# A helical minibinder against heat shock protein 15

The starting design was a minibinder of 63 residues that laid two helices, joined by a short loop, against heat shock protein 15 from Gammaproteobacteria.

Starting design: SPYTLEEQYKIVSASIEILNEIGEALFDMGKDAAGAEYIVADIVEDLEPLQAELAEEIKKENQ

Target: MSDMQGVRLDRWLWAARFFKTRRLAVEAINGGKVEVNGGRAKASKEVRIGFEVTVRKGPYEYQVVVTGLSERRGSAQQAAELYQEKPESIARREQLRAQLAVVPKPIMPEGRPDKKDRRRLASLKRGKF

In silico complex, binder last:
């Protein structure tokens, strides 16, 4: 019999690989990008099997049903066992992807540092340590 | 390499597991450790393709 009946929302999102760190998961929850069973939730909300979790990342929304619990972040295959995405969620994401593929890309604002300048700045900051 | 493919896979897999545990500890230390937490996560992301490559090579060796 399993001792685990629930996992903190922030930890579950990280274990399921929706976010690469727990801190990013907490930021998304606090920013209103994550719902549990149709409502806002705190990072400490206990997720249980059968719960519905909605995650907004960029233009996409993932609606999943919790099918497994873990406090550890395993492989991508193990993470995929923690949830089942709803078929309508998959369909909406694919339709939106097709719509966005035909939209002209915005022109980048003038004055942004290019990639070389950011890399050079990061190297200088590392050297000061 | 002094290690078989299976030994290499085991080492990389254990390393990923330990790094994730370190990331959990860094998260618990608060916002002052956020930079280190992100660095640990970046290392894990670099190791995961290596882990997957080793798993595939072991699969080929067993065929």
């Amino acid at each position: 019999m399993s001792d685990m009946q629930g996992v903190r929302l922030d930890r579950w999102l990280w274990a399921a690989r929706f976010f690469k760190t727990r801190r990013l998961a907490v930021e998304a929850i606090n920013g209103g990008k994550v719902e549990v069973n149709g409502g806002r939730a705190k990072a400490s909300k206990e997720v249980r099997i059968g719960f519905e979790v909605t995650v907004r990342k960029g233009p996409y929304e993932y609606q999943v049903v919790v099918t497994g619990l873990s406090e550890r972040r395993g492989s991508a295959q193990q993470a995929a066992e923690l949830y089942q995405e709803k078929p309508e969620s998959i369909a909406r994401r694919e339709q939106l992807r097709a719509q966005l593929a035909v939209v002209p890309k915005p022109i980048m604002p003038e004055g942004r540092p290019d990639k070389k300048d950011r890399r050079r700045l990061a190297s200088l900051k590392r050297g000061k340590f | 390499s002094p290690y078989t493919l299976e030994e290499q896979y085991k080492i990389v897999s254990a390393s990923i597991e330990i790094l994730n545990e370190i990331g959990e500890a860094l998260f618990d230390m608060g916002k002052d450790a956020a930079g280190a937490e992100y660095i640990v996560a970046d290392i894990v992301e670099d190791l995961e393709p290596l882990q997957a490559e080793l798993a595939e090579e072991i699969k080929k060796e067993n065929q």

The surface it covered was rich in positive charge. On the binder's first helix, Asn20 and Glu24 rested against the target's Trp14, Glu24 formed a salt bridge with target Arg11, and Phe27 lay across target Arg22, Arg23 and Val26. On the second helix, Glu37 and Tyr38 met the target's Thr21 and Arg23. Further along, binder residues Ala41, Asp42 and Glu45 gathered around target Lys20, and Glu48 paired with target Arg17.

Each variant was compared with the baseline, the best design up to that point. All structures and outcomes here were computed rather than measured, so real binding may differ.

## The patch around target Arg23

We begin with Phe27Gln, which sent computed binding sharply down. The binder's phenylalanine had covered target Arg22, Arg23 and Val26, with a backbone hydrogen bond to Arg23, whereas the glutamine variant could not be placed reliably on the target. An aromatic ring suits both valine and the long side chains of arginine, and a flexible, polar amide was probably a poor substitute.

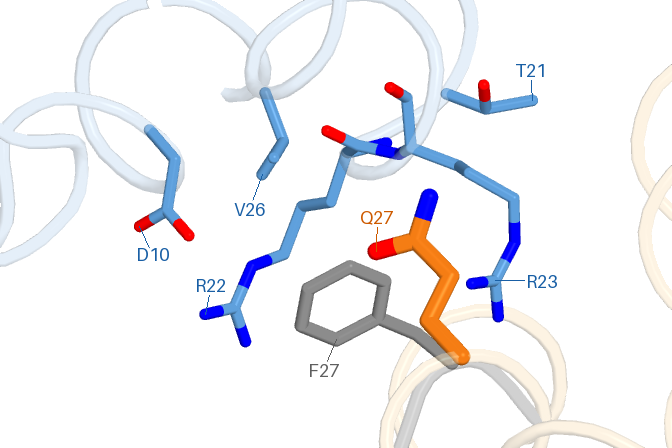
Phe27Gln overlaid on the baseline pose near target Arg22, Arg23 and Val26, with the old side chain gray, the new one orange and target residues blue. In every panel, a dashed line is a polar contact in that particular model; the text counts only contacts that most of the models share.

With Glu37Gln + Ala41Ile, computed binding went down. Binder Glu37 had touched target Thr21 and held Arg23 through a salt bridge and a hydrogen bond to its backbone, while Ala41 had sat against target Lys20. No dependable arrangement emerged for the variant. The lost charge, the added bulk or both could have been responsible.

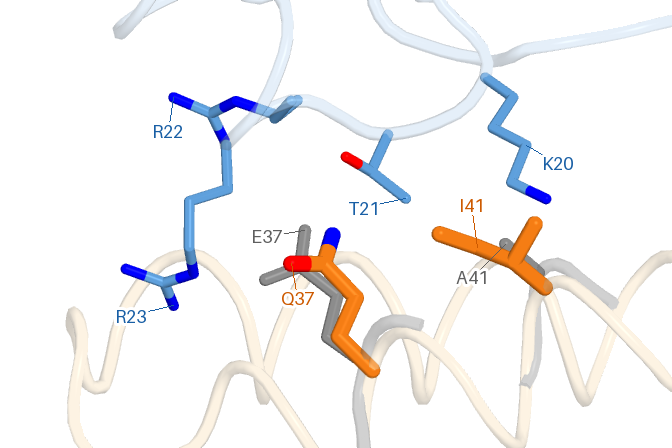
Glu37Gln + Ala41Ile overlaid on the baseline pose, beside target Lys20, Thr21, Arg22 and Arg23.

Gln8Arg left computed binding about where it was. Neither side chain made lasting contact with the target from this position early in the first helix, which may be why the new charge mattered so little. Binder Tyr38 lost its contact with target Arg23 at no evident cost, and the starting design remained the baseline.

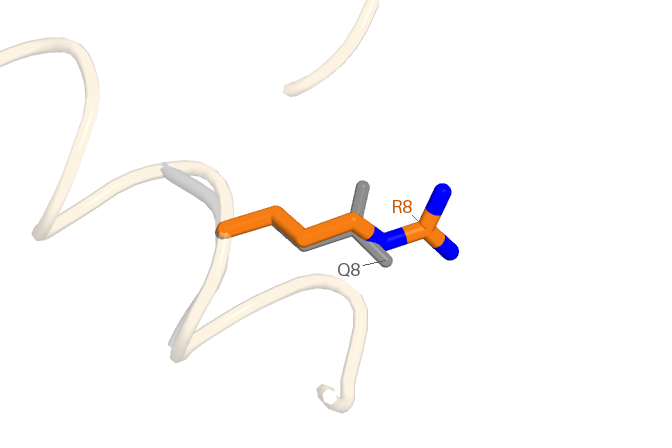
Gln8Arg, with the earlier binder overlaid on the new pose and no target residue near enough to draw.

Next came Phe27Asp + Glu48Tyr, and computed binding fell steeply. The pair removed both the ring lying on target Arg22, Arg23 and Val26 and the acid paired with target Arg17, leaving the binder's placement uncertain. Aspartate might seem a natural partner for arginines, but it offers little surface for packing. That reading agreed with Phe27Gln, although the replacement at position 48 may also have contributed.

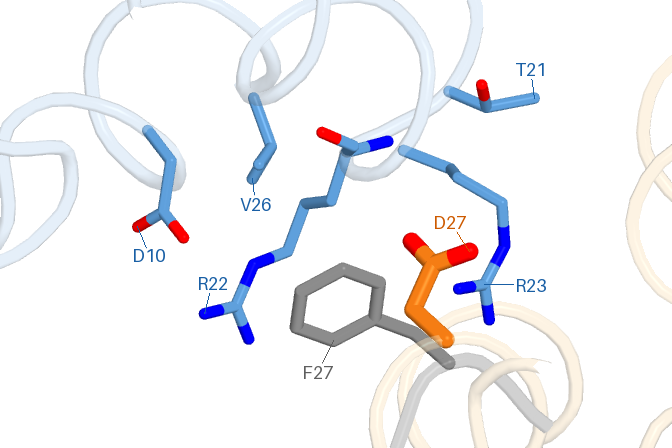
Phe27Asp overlaid on the baseline pose, among target Asp10, Thr21, Arg22, Arg23 and Val26.

Leu26Asp took computed binding a long way down. The binder's leucine had only grazed target Arg23, so direct contacts hardly explained why the variant found no convincing position. Exchanging a helix-friendly hydrophobic residue for a short acid may have disturbed the binder's own fold.

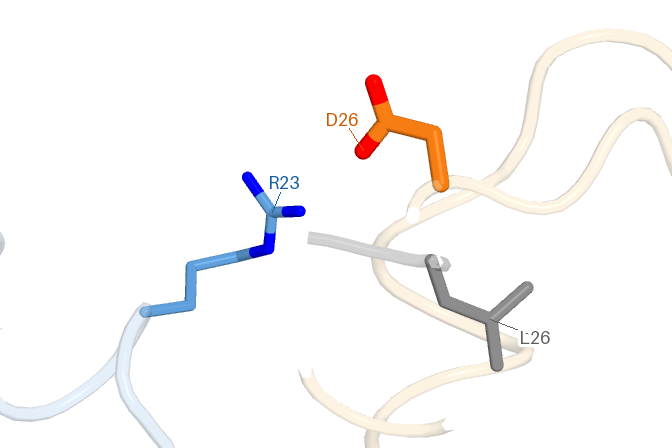
Leu26Asp overlaid on the baseline pose, next to target Arg23.

## The second helix and target Lys20

With Glu45Asp, computed binding went up. The shorter acid kept the salt bridge to target Lys20 and added one to target Arg73, so it plausibly held its charge in a better place between them. The neighborhood adjusted too. Binder Tyr38 moved from target Arg23 onto Lys20 and Leu24, binder Glu37 lost its Arg23 salt bridge and gained a hydrogen bond to the backbone of target Arg22, and binder Gly30 released its backbone bond to Arg23. This variant became the baseline.

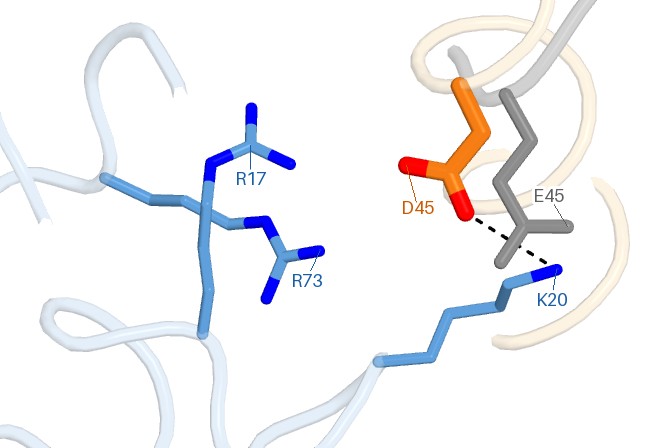
Glu45Asp with target Arg17, Lys20 and Arg73.

Computed binding dropped heavily for Ala41Ser + Asp45Arg. Where aspartate had bridged target Lys20 and Arg73, there was now another positive charge, and the alanine against Lys20 had become polar. The complex could no longer be modelled with confidence. Charge repulsion was a likely cause, though the serine's share could not be separated out.

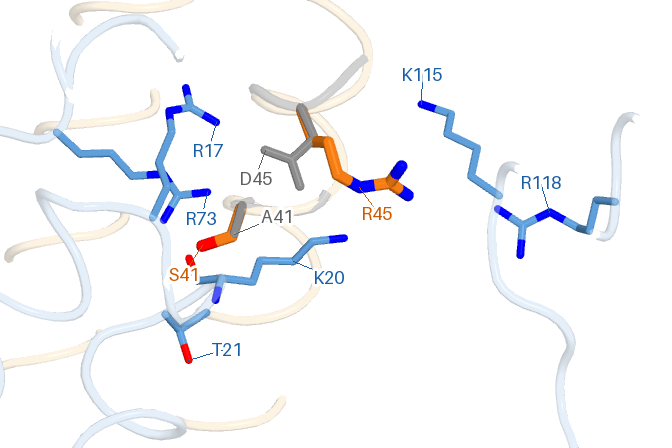
Ala41Ser + Asp45Arg overlaid on the baseline pose, with target residues including Arg17, Lys20, Thr21 and Arg73.

Ala41Ile, this time alone, drove computed binding far down. Alanine had fitted its methyl group against target Lys20, and with isoleucine the binder had no well-defined seat. Space at this position may have been too limited for a side chain of that size.

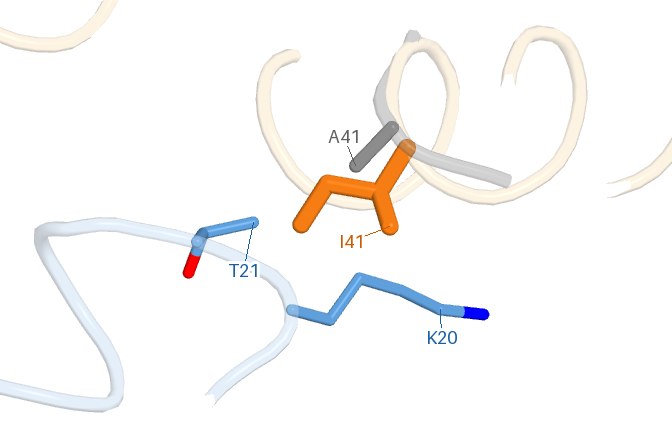
Ala41Ile overlaid on the baseline pose, facing target Lys20 and Thr21.

For Ala41Leu, the fall in computed binding was also large. Again, a design with alanine against target Lys20 gave way to one that could not be positioned reliably. Leucine is as big as isoleucine but branches further from the backbone, which suggested that size mattered more than the branch point.

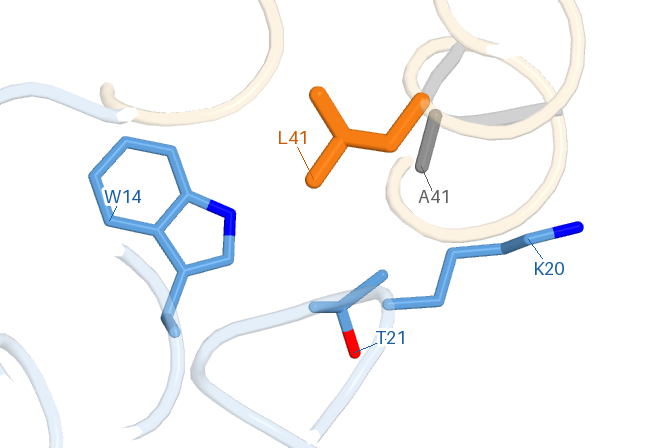
Ala41Leu overlaid on the baseline pose, near target Trp14, Lys20 and Thr21.

## Binder positions 48 and 38

Glu48Phe sent computed binding sharply up. The glutamate's salt bridge with target Arg17 disappeared, and the new ring settled on Gly74 and Ser75 in a target loop. Glycine leaves its backbone exposed, offering a surface on which a ring can lie flat. That packing was apparently worth more than the charge pair, even on such a basic target. Phe48 was carried forward with Asp45.

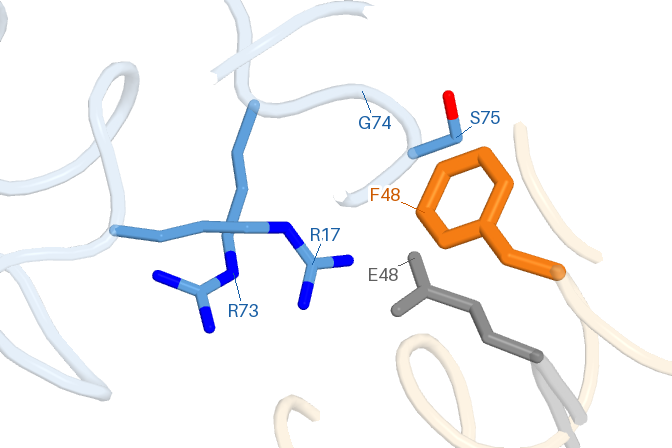
Glu48Phe with target Arg17, Arg73, Gly74 and Ser75.

After Tyr38Glu, computed binding was far lower. Tyrosine had spread over target Lys20, Thr21 and Leu24, but glutamate only brushed Lys20 and Thr21. Binder Asp45 also lost its salt bridge with Lys20. The ring may therefore have both covered the surface and helped to position the lysine.

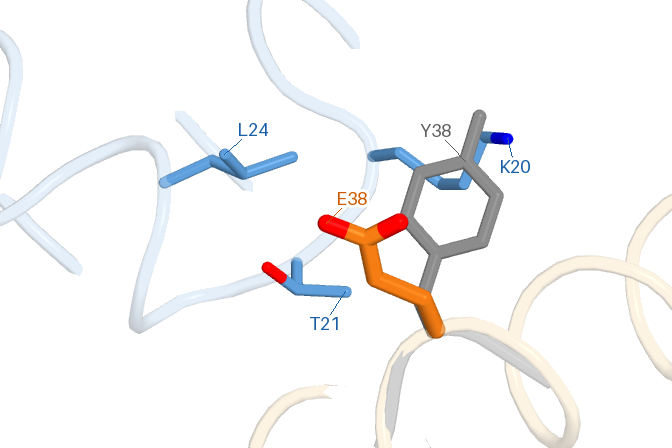
Tyr38Glu beside target Lys20, Thr21 and Leu24.

Tyr38Met + Phe48Lys brought a steep drop in computed binding. Gone were the ring on target Lys20, Thr21 and Leu24 and the ring on target Gly74 and Ser75, and no trustworthy placement remained. Flexible chains probably replaced those flat surfaces poorly, and lysine added positive charge near target arginines, but neither replacement could be blamed individually.

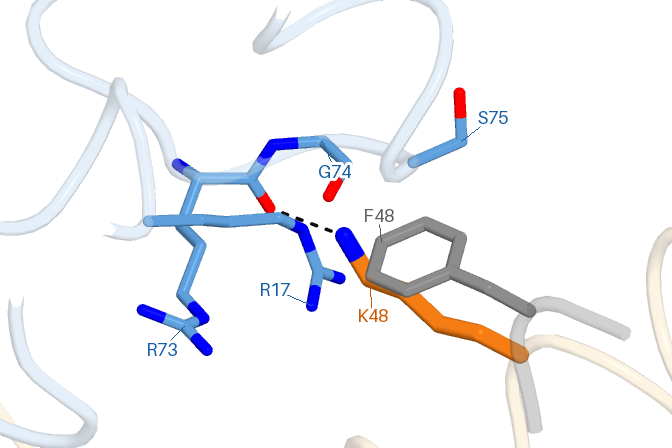
Phe48Lys with target Arg17, Arg73, Gly74 and Ser75.

With Lys31Glu + Phe48Met, computed binding went down. Binder position 31, in the loop, scarcely reached target Arg23 with either charge. Methionine at 48 kept contact with target Gly74 but not Ser75, and the binder shifted on the target. Reduced coverage of that target loop was a reasonable explanation, though the charge reversal may have played a part.

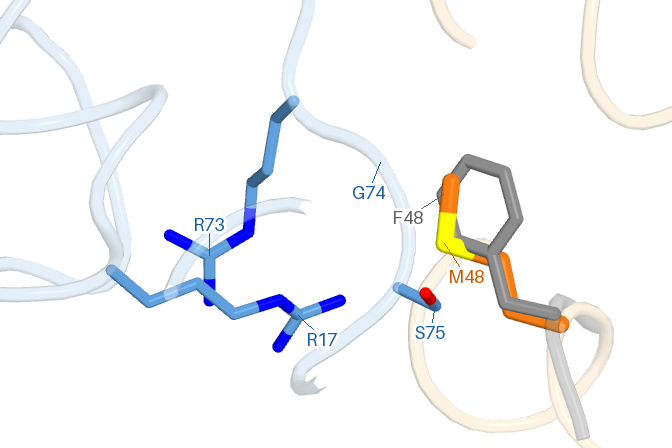
Phe48Met near target Arg73, Gly74 and Ser75, with the earlier binder overlaid on the new pose.

## The first helix and the connecting loop

Glu24Pro lowered computed binding greatly. The salt bridge to target Arg11 was lost, and proline made only glancing contact with Arg11 and Trp14. Proline also lacks the backbone hydrogen that a helix relies on, so it may have distorted the first helix. New contacts, from binder Asn20 to the backbone of target Arg73 and from binder Gly30 and Ala34 to target Arg23, did not compensate.

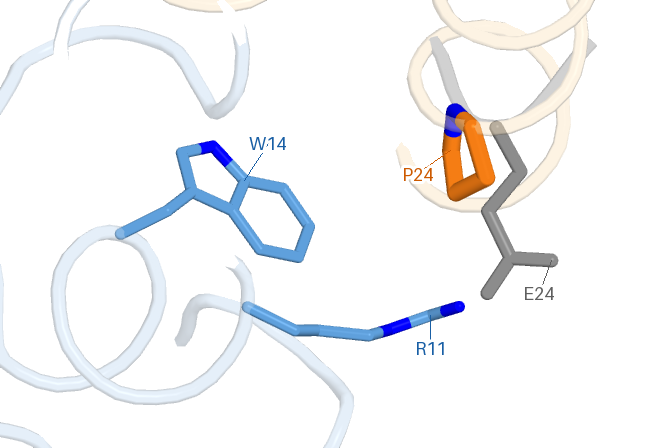
Glu24Pro near target Arg11 and Trp14, with the earlier binder overlaid on the new pose.

Computed binding went far down with Gly30Leu. The contacts did not explain this: glycine had hardly touched target Arg23, whereas leucine made a backbone hydrogen bond to it, and binder Glu37 regained its Arg23 salt bridge. Glycine can adopt backbone angles that strain other residues, and the loop may have needed that freedom.

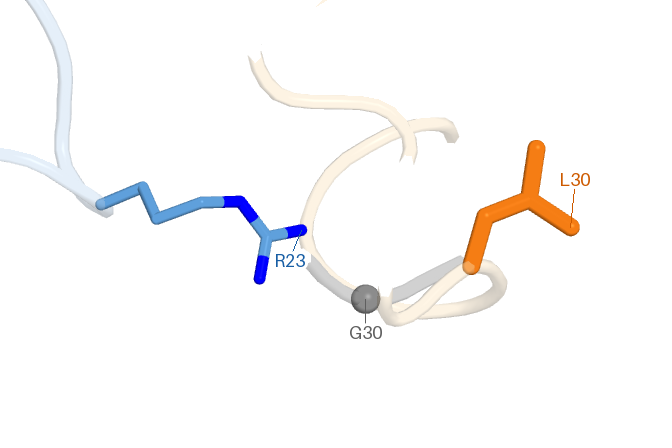
Gly30Leu next to target Arg23.

## Across the face, from target Arg72 to Arg23

Asn20Gln + Ala41Val raised computed binding. In the baseline, binder Asn20 had only skimmed target Arg72 and Arg73. The longer glutamine lay against Arg72 and formed hydrogen bonds to it and to the backbone of Arg73. Valine kept alanine's contact with target Lys20 and also reached Thr21 and Arg73. Being a carbon smaller than isoleucine or leucine, it may have fitted where they did not. Neither replacement was tested alone, and both entered the baseline.

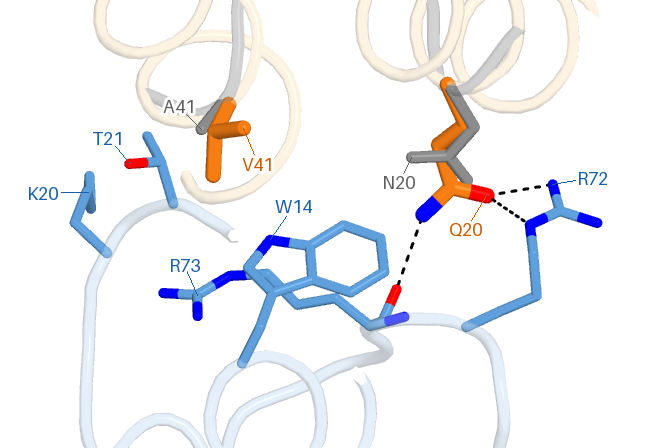
Asn20Gln + Ala41Val with target Trp14, Lys20, Thr21, Arg72 and Arg73, the earlier binder overlaid on the new pose.

For Phe27Tyr + Tyr38Asp, computed binding declined. Tyrosine at 27 preserved the contacts with target Arg22 and Arg23 but lost Val26. Aspartate at 38 gained a salt bridge with target Lys20 while giving up Thr21 and Leu24. Elsewhere, binder Gly30 and Glu37 gained bonds to target Arg23, but Gln20 lost its hydrogen bond to target Arg72, and binder Val41 and Asp42 lost some packing. Taken together, the new polar contacts seemed not to repay the lost coverage.

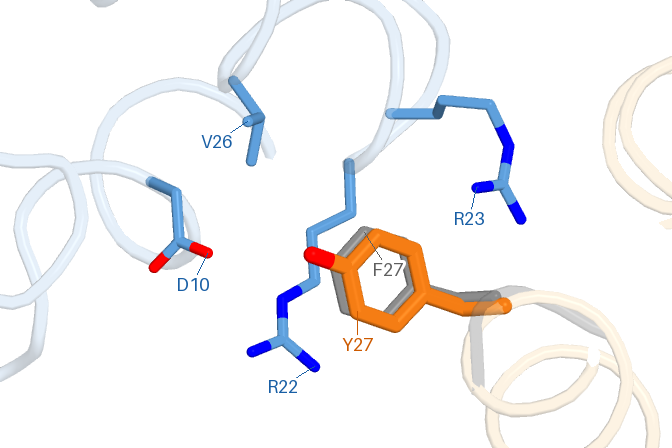
Phe27Tyr among target Asp10, Arg22, Arg23 and Val26.

Gly30Ala moved computed binding down. Like leucine, alanine formed a backbone hydrogen bond to target Arg23, where glycine had made only faint contact. That even a methyl group carried a cost supported the idea that the binder's loop geometry favored glycine.

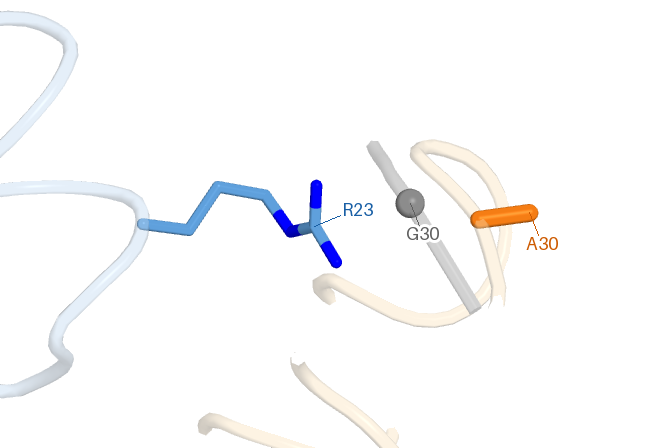
Gly30Ala beside target Arg23.

With Phe27Ala + Asp42Leu, computed binding plunged. Of the ring's contacts with target Arg22, Arg23 and Val26, alanine kept just a light touch on Arg22. Leucine lost the aspartate's salt bridge and close fit with target Lys20. Binder Val41 and Phe48 also slipped off target Thr21 and Arg73, respectively. A new salt bridge from binder Asp28 to target Arg22 did not offset the losses, to which either replacement could have contributed.

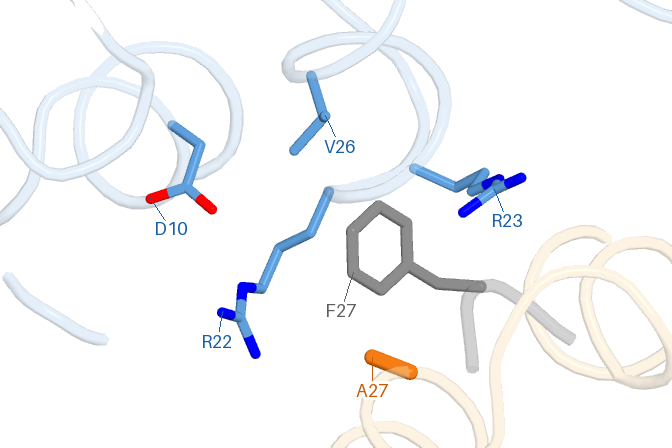
Phe27Ala with target Asp10, Arg22, Arg23 and Val26.

## The whole interface

The best design carried Asn20Gln + Ala41Val + Glu45Asp + Glu48Phe. Its computed binding was far above that of the starting design, and its interface was predicted with confidence.

Final design: SPYTLEEQYKIVSASIEILQEIGEALFDMGKDAAGAEYIVVDIVDDLFPLQAELAEEIKKENQ

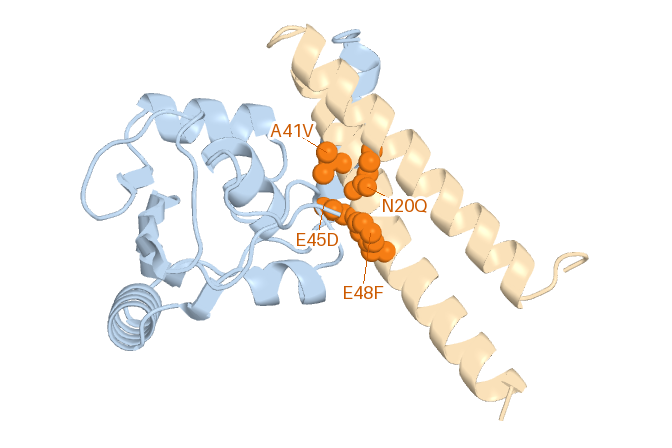
The final complex, with the target pale blue, the binder pale orange and the side chains that differ from the start as orange spheres.

So what did this target want? The predictions favored aromatic rings spread along the binder: Phe27 on target Arg22, Arg23 and Val26, Tyr38 on target Lys20, Thr21 and Leu24, and Phe48 on target Arg73, Gly74 and Ser75. They also favored well-placed acids, notably the short Asp45, which ended up bridging target Arg17, Lys20 and Arg73. Binder Asp42, Glu24 and Glu17 paired with target Lys20, Arg11 and Arg72, respectively, while Glu37 bonded to the backbone of target Arg22. A compact valine at binder position 41 and a glutamine at 20, long enough to reach target Arg72, were favored as a pair.

The predictions went against trading those rings for small or charged residues, placing isoleucine or leucine at 41, and a variant with positive charge at 45. They also disfavored replacements likely to disturb the binder's shape: proline at 24, aspartate at 26, and alanine or leucine in place of Gly30. On this very basic surface, the best predicted binding came from combining complementary charges with close aromatic packing.